# Designing a nanobody against 6-carboxy-5,6,7,8-tetrahydropterin synthase

How do you grip a surface where oily side chains sit right beside charged ones? Covering hydrophobic groups usually pays, but burying polar groups costs energy unless they find partners to replace the water they lose. The site on our target, bacterial 6-carboxy-5,6,7,8-tetrahydropterin synthase, poses this problem across a patch of helices and loops.

The binder is a nanobody of 120 residues with three binding loops, CDR1, CDR2 and CDR3. All structures and binding changes here are computed, with nothing measured in the lab.

Target sequence: MKVRLTKRFRFEASHCLDHLPQEHPCFNSHGHSYKVDIEVYGEVDPVSGFMIDYGDLKKIVKPSIDLLDHQHLNNIEDLKYTTTEYLAKWLWDRVYPQLPELTKIIIYETGSTSCEYCGE

Starting nanobody: DVQLVESGGGLVQAGGSLGLSCAASGTTIFGIDMGWYRQAPGKQREMVATSIGLYRREYADSAKGRFTISRDNAKNTVYLQMNSLKPEDTAVYYCNYYRRLSITGGKHYWGQGTQVTVSS

Here is the predicted structure of the unmutated complex.
């Protein structure tokens, strides 16, 4: 039996897009309450009854979330842009080496918008 | 920087057992693909056993039922228990750390190797 599981993480951060024209709405610093969905896919162990221990999943992902939490994202090393597209890739590159079952990262910057990244 | 140190190699009689260890430093092995490879004189290096991500283990056909890969994440160490050894198991055994960078690619890190000799 194979399943897809999703665990949600959250962090608070500020950012700006000061590489854009000054009149752009995102040019100036502003903050978001980010939600991050980590999707994995794999086989359910018939002895334990689960595909992955959520404690193990948290141990892999939480350190990277903690690097972002309560930070100004423009100061984060190796984060080229602070858009959700680049943030998703930054998280993917840090998590995937420890979690080959990872299939998707979804970042919500607001309640109405999200970015979905699948490692391509 | 990733450093891998193998130990436990030596001379053993056919039918005997031997345990190898690989201590990693400069990184965590938690969730990382770890493996044991071997190279006999005049032959190419071949996979013996791999521990993939958190729970998955794979073995070469020549090792199935005789060899067991395991890890102790607290000690940052990977093991290879070798039972029912045969003269054809004689080789230099290498520990491998494989850091996934993309779906199709990653970087291999190798130890210096430990010699296993099985006498008839």

Residues are numbered sequentially along each chain, without an antibody numbering scheme. At the start, Phe30 in CDR1 lies against the target's Asp56, Lys59 and Ile60, and its backbone hydrogen-bonds to target Gln98. In CDR2, Leu54 and Tyr55 meet target Ile52, while Arg99 and Arg100 in CDR3 rest on target Pro97 and Pro100. Every edit is to the nanobody, and each mutant is built from, and compared with, the best design so far.

1. What happens to binding when the nanobody carries arginine in place of Ile103? It probably improves. This CDR3 isoleucine only grazes target Tyr96, whereas arginine lies against target Trp92 and hydrogen-bonds to the backbone of target Cys118. Its long stem and polar tip seem to reach partners that isoleucine cannot. The edit is carried forward.

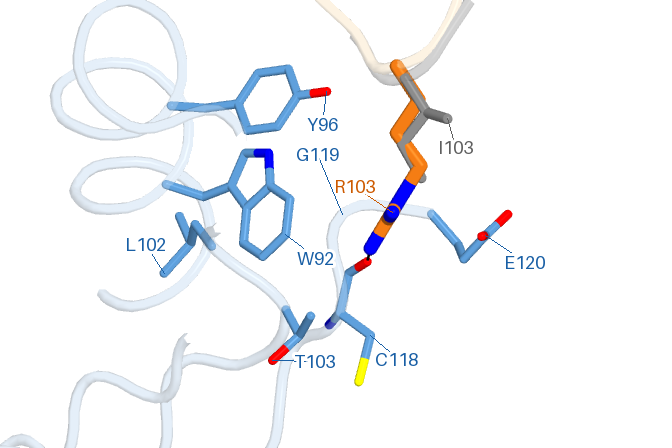
Arginine in place of Ile103 near target Trp92, Tyr96 and Cys118, with the old side chain gray, the new one orange and target residues blue. Only one of the repeated predictions is pictured each time, with dashes for its possible hydrogen bonds; the discussion ignores those that don't recur across predictions.

2. Would tyrosine in place of Ile32 strengthen the grip? No, predicted binding stays roughly where it was. Either side chain at this CDR1 position covers target Pro97 and Gln98, so the ring finds no new partner, and the binder's Arg99 loses its contact with that proline. The edit is set aside.

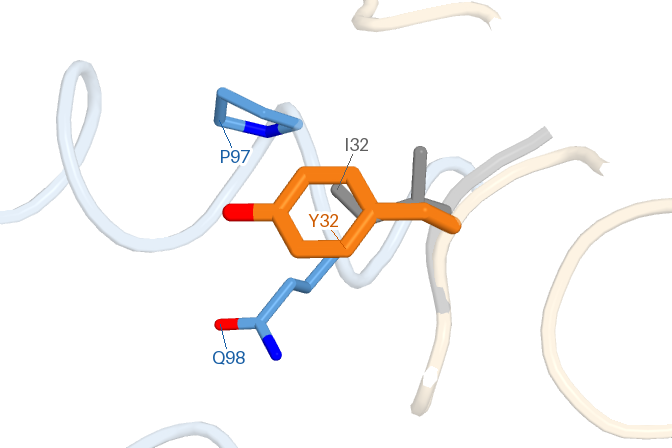
Tyrosine in place of Ile32, beside target Pro97 and Gln98.

3. What verdict would you give asparagine in place of Thr28, glutamine in place of Tyr55, glycine in place of Ser102 and lysine in place of Arg103? Unfavourable; predicted binding drops sharply. The mutant cannot be placed reliably on the target, so only the old contacts offer clues. The binder's Thr28 and Ser102 hardly reach the surface, but its Tyr55 hydrogen-bonds to target Asp56 and the backbone of target Asp53. Disturbing those bonds, or the contacts of binder Arg103, is a plausible cause.

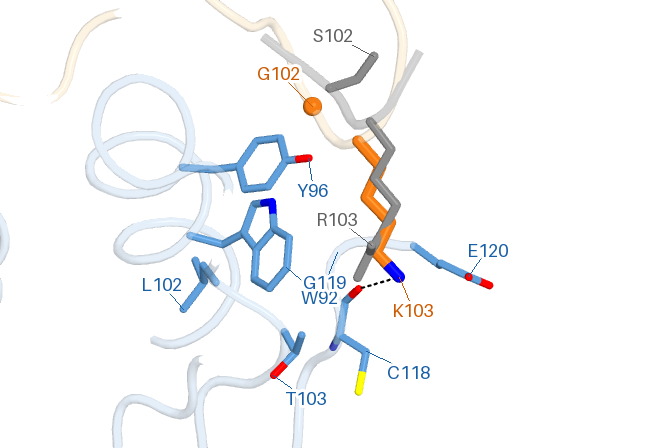
Lysine in place of Arg103 and glycine in place of Ser102, near target Trp92, Tyr96 and Cys118.

4. Tyrosine in place of Ile32, serine in place of Gly53, tyrosine in place of Arg99 and isoleucine in place of Leu101: keep or toss? Keep; modelled binding improves. In CDR2, where glycine only skims target Pro100, serine sits against it and hydrogen-bonds to the backbone of target Gln98. The tyrosines cover target Pro97, as their predecessors do, and aromatic faces generally suit proline rings. In CDR3, Ile101 now brushes target Tyr96, and the unchanged Arg100 gains contact with target Pro97. No single edit can take the credit, and all four are carried forward.

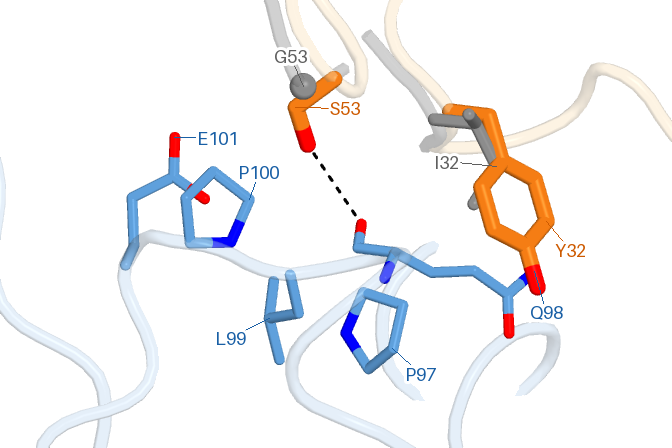
Tyrosine in place of Ile32 and serine in place of Gly53, with target Pro97, Gln98 and Pro100.

5. Any binding penalty from alanine in place of Tyr32, glycine in place of Ser53, tyrosine in place of Ile101 and isoleucine in place of Arg103? Yes, a large one is predicted, and the binding geometry becomes uncertain. The mutant removes a ring from target Pro97, the serine bonded to target Gln98 and the arginine lying on target Trp92. Any of these losses could matter, as could the added bulk at binder position 101.

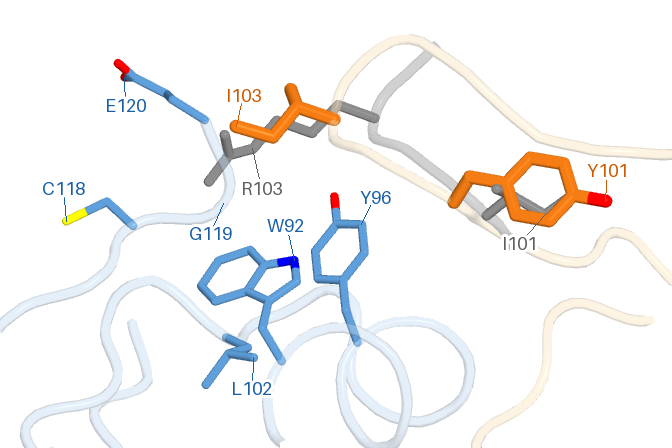
Isoleucine in place of Arg103 and tyrosine in place of Ile101, near target Trp92, Tyr96 and Cys118.

6. What happens to binding with alanine in place of Gly31? It probably improves. This CDR1 glycine makes only glancing contact with target Pro97 and Gln98, while alanine nestles against target Ile60 and Gln98. Its methyl group likely fills a small, partly hydrophobic gap. Although the binder's Phe30 loses contact with target Asp56, this mutant becomes the best design so far.

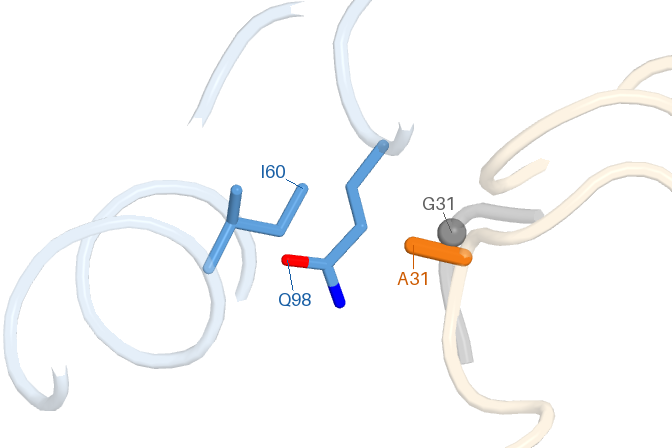
Alanine in place of Gly31, beside target Ile60 and Gln98.

7. Would lysine in place of Ser53, tryptophan in place of Tyr55, serine in place of Arg100 and aspartate in place of Ser102 strengthen the grip? No, the predicted grip is much weaker, and no dependable complex emerges. Two hydrogen-bonding CDR2 residues become bulkier, while the CDR3 arginine spanning target Tyr96, Pro97 and Pro100 is cut short. Crowding in one loop and lost coverage in the other may both contribute.

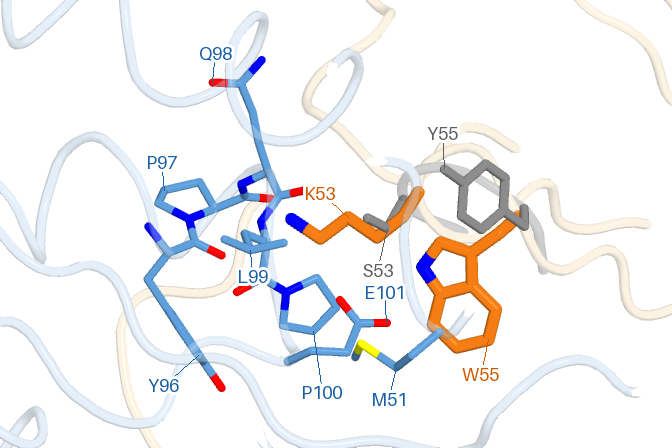
Tryptophan in place of Tyr55 and lysine in place of Ser53, overlaid on the earlier design's pose near target Met51, Gln98 and Pro100.

8. What verdict would you give tyrosine in place of Thr28, histidine in place of Tyr32, aspartate in place of Arg100 and threonine in place of Ile101? Unfavourable; computed binding falls steeply, and the new contacts cannot be read. Of the replaced residues, Tyr32 and Arg100 have the substantial contacts, around target Pro97. A short, acidic aspartate seems a poor substitute for arginine on that largely nonpolar stretch, though its effect is not isolated.

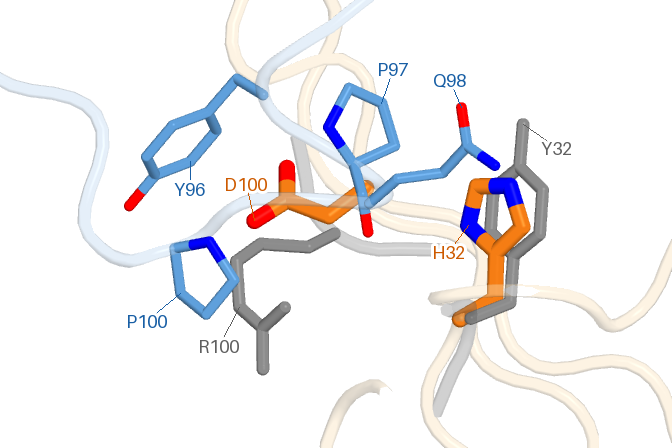
Histidine in place of Tyr32 and aspartate in place of Arg100, overlaid on the earlier design's pose beside target Tyr96, Pro97, Gln98 and Pro100.

9. Tyrosine in place of Ala31: keep or toss? Toss; binding is expected to be far worse. Alanine fits against target Ile60 and Gln98, but with tyrosine the nanobody finds no convincing position. A space that welcomes a methyl group apparently has no room for a ring.

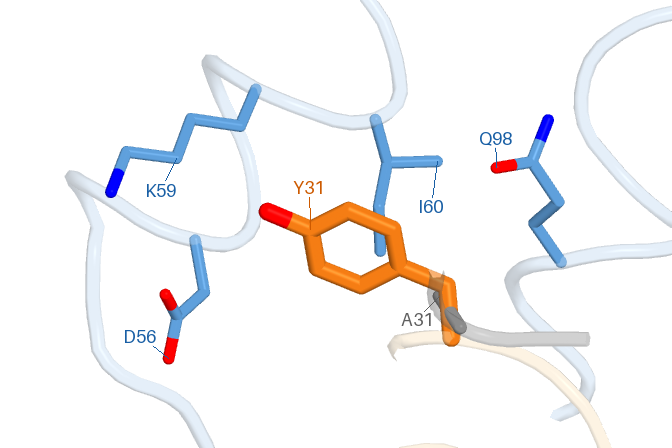
Tyrosine in place of Ala31, with target Asp56, Lys59, Ile60 and Gln98.

10. Any binding penalty from threonine in place of Ser102? None is predicted, and no bonus either. Both small alcohols merely brush target Tyr96 from CDR3, so the extra methyl seems to have little to do. The binder's Arg103 regains a contact with target Trp92 that has lapsed in the best design so far, without evident benefit. Serine stays.

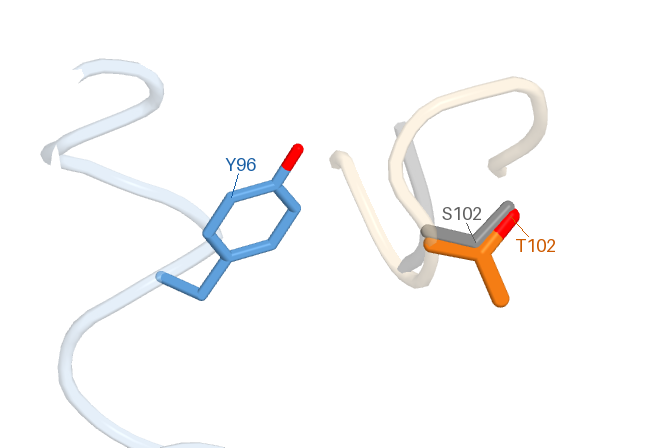
Threonine in place of Ser102, beside target Tyr96.

11. What happens to binding with tryptophan in place of Phe30, asparagine in place of Tyr55, tryptophan in place of Tyr99 and methionine in place of Arg100? It probably deteriorates badly, and there is no trustworthy arrangement to inspect. All three loops change at once. Larger rings may fit poorly against target Lys59 and Pro97, and asparagine may be too short to reproduce tyrosine's hydrogen bonds, but the blame cannot be divided.

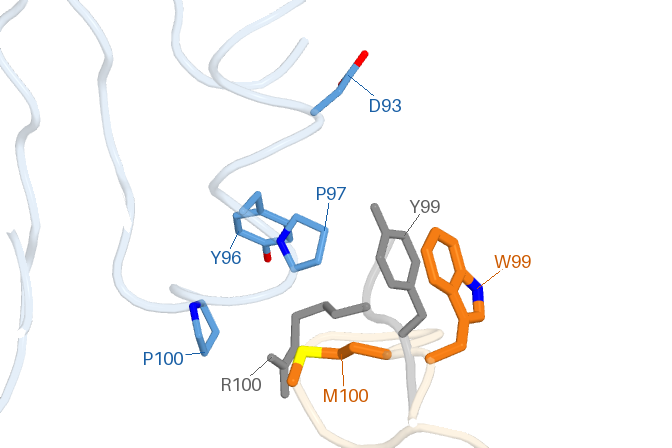
Methionine in place of Arg100 and tryptophan in place of Tyr99, near target Asp93, Tyr96, Pro97 and Pro100.

12. Would tyrosine in place of Ser53 strengthen the grip? No, it greatly weakens the modelled grip. Locally the ring looks productive, touching target Leu99, Pro100 and Glu101 and hydrogen-bonding to that glutamate. However, serine's bond to the backbone of target Gln98 disappears. The binder's Tyr55 also trades target Ile52 for target Phe50, and its Arg100 leaves target Tyr96 while bonding to the backbone of target Pro97. The bulk seems to nudge the interface out of its better fit, so new contacts alone are a poor guide.

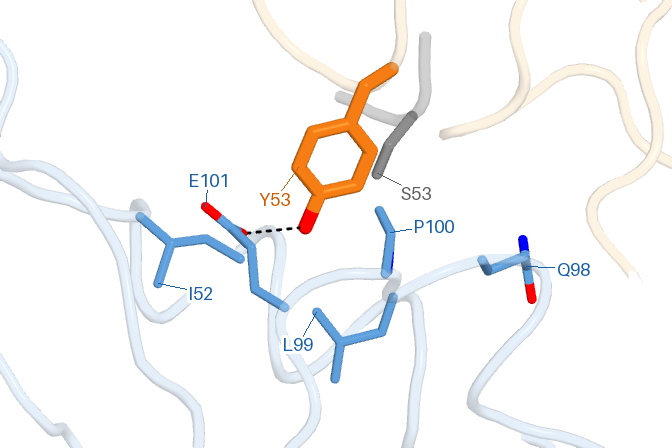
Tyrosine in place of Ser53, with target Gln98, Leu99, Pro100 and Glu101.

13. What verdict would you give glutamate in place of Gly105? Neutral; predicted binding is flat. Neither residue at this CDR3 position makes lasting contact with the target, so the new charge presumably remains in water. The edit is not carried forward.

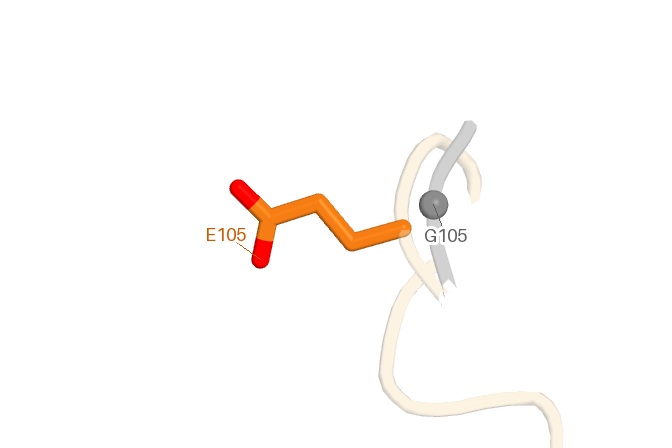
Glutamate in place of Gly105 on the nanobody.

14. Tryptophan in place of Leu54: keep or toss? Toss; computed binding worsens drastically. This CDR2 leucine tucks against target Ile52, Asp56 and Ile60, where the isoleucines offer a natural match for its branched hydrocarbon. The mutant has no well-defined placement. Tryptophan is hydrophobic too, so its size and flat shape are the likelier problem.

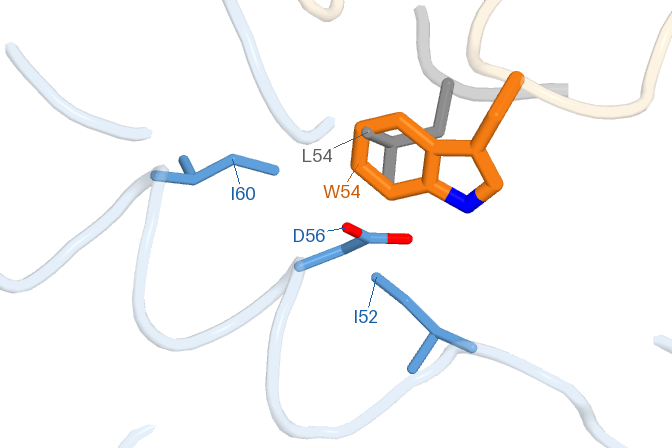
Tryptophan in place of Leu54, beside target Ile52, Asp56 and Ile60.

15. Any binding penalty from tryptophan in place of Tyr55? Yes, a heavy one is expected. Tryptophan still touches target Ile52, but loses tyrosine's packing against target Asp56 and its hydrogen bonds to that aspartate and the backbone of target Asp53. Renewed contact between binder Arg103 and target Trp92 does not compensate. This single edit suggests that the position needs a well-placed hydroxyl as well as a ring.

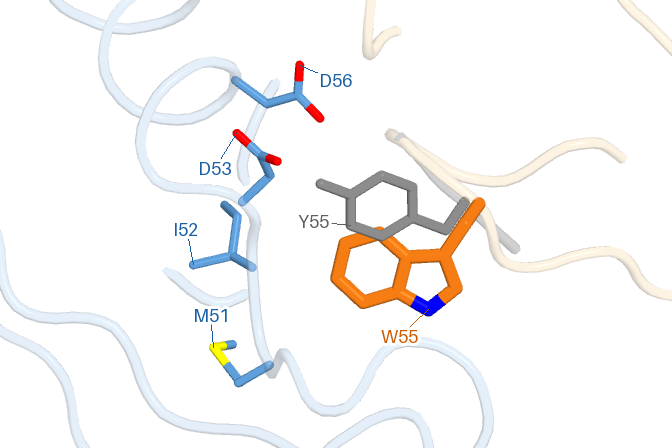
Tryptophan in place of Tyr55, with target Met51, Ile52, Asp53 and Asp56.

16. What happens to binding with glutamine in place of Phe30, isoleucine in place of Tyr55, serine in place of Arg100 and alanine in place of Ser102? It probably deteriorates severely, and how the mutant would sit is unclear. The edits remove the ring against target Lys59, the hydroxyl by target Asp56 and the long side chain across the target's prolines. These seem likelier causes than the change at binder position 102, which scarcely meets the target.

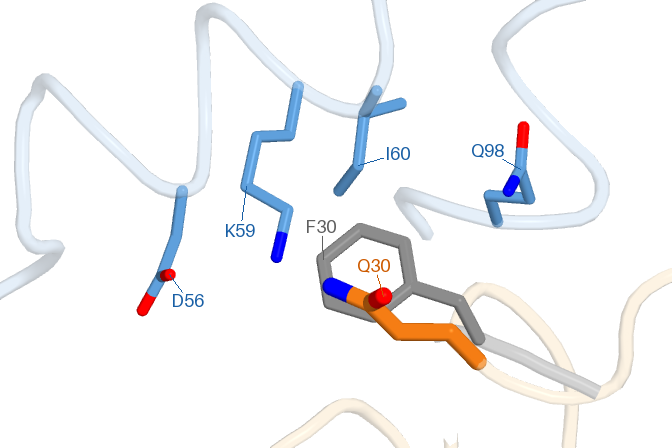
Glutamine in place of Phe30, overlaid on the earlier design's pose near target Asp56, Lys59, Ile60 and Gln98.

17. Would alanine in place of Leu54 strengthen the grip? No, the predicted grip is far weaker, with no reliable bound structure. Alanine is probably too short to bridge target Ile52 and Ile60 as leucine does. Since tryptophan also fares badly, this position appears to need a hydrophobic side chain of intermediate size.

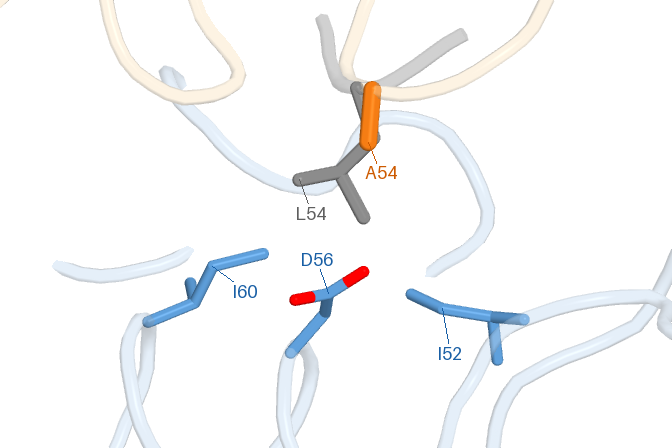
Alanine in place of Leu54, beside target Ile52, Asp56 and Ile60.

18. What verdict would you give serine in place of Ala31? Unfavourable; modelled binding goes down. Serine keeps the contacts with target Ile60 and Gln98 and even adds a hydrogen bond to that glutamine's backbone, while binder Arg100 loses touch with target Pro97. The local contacts do not explain the decline, although burying a hydroxyl beside an isoleucine may cost more than the bond returns. Alanine stays.

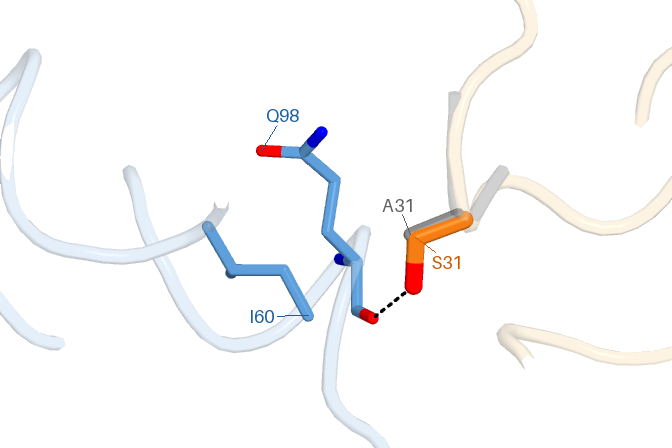
Serine in place of Ala31, beside target Ile60 and Gln98.

The best design overall is mutant 6. It carries alanine in place of Gly31, tyrosine in place of Ile32, serine in place of Gly53, tyrosine in place of Arg99, isoleucine in place of Leu101 and arginine in place of Ile103. It is predicted to bind far better than the starting nanobody, with moderate confidence in the modelled interface.

Final nanobody: DVQLVESGGGLVQAGGSLGLSCAASGTTIFAYDMGWYRQAPGKQREMVATSISLYRREYADSAKGRFTISRDNAKNTVYLQMNSLKPEDTAVYYCNYYYRISRTGGKHYWGQGTQVTVSS

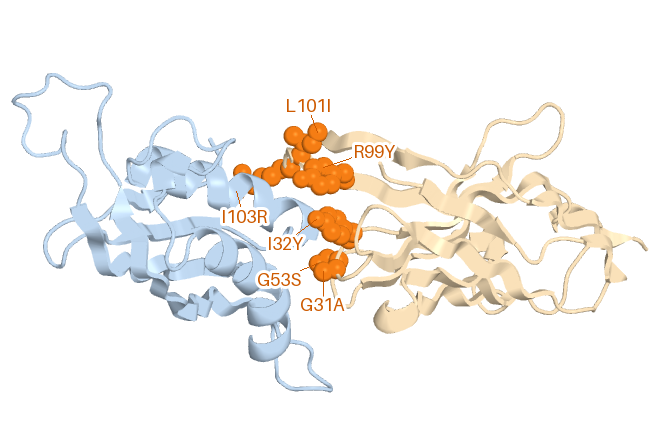
The whole final complex, with the target pale blue, the binder pale orange and the side chains that differ from the start as orange spheres.

So what does this target want? The predictions are clearest around its Ile52, Asp56 and Ile60, where they favour a medium-sized hydrophobe at binder position 54 and a ring tipped with a hydroxyl at position 55, roles filled by leucine and tyrosine. Around target Gln98 they favour small binder residues: a nonpolar alanine at 31 and a hydrogen-bonding serine at 53.

The favoured design also sets binder Phe30 against target Lys59, covers target Pro97 with the rings of binder Tyr32 and Tyr99, and stretches binder Arg100 across the target's prolines, though the separate value of these residues is not established. At binder position 103, arginine is predicted to beat isoleucine, but its contacts vary, and in the final model it is its backbone that hydrogen-bonds to target Tyr96.

The edits tried alone at binder positions 102 and 105 make little predicted difference. What the predictions warn against is bulky rings at binder positions 31, 53 and 54, a hydroxyl at 31, shrinking the leucine at 54, and giving up the tyrosine at 55.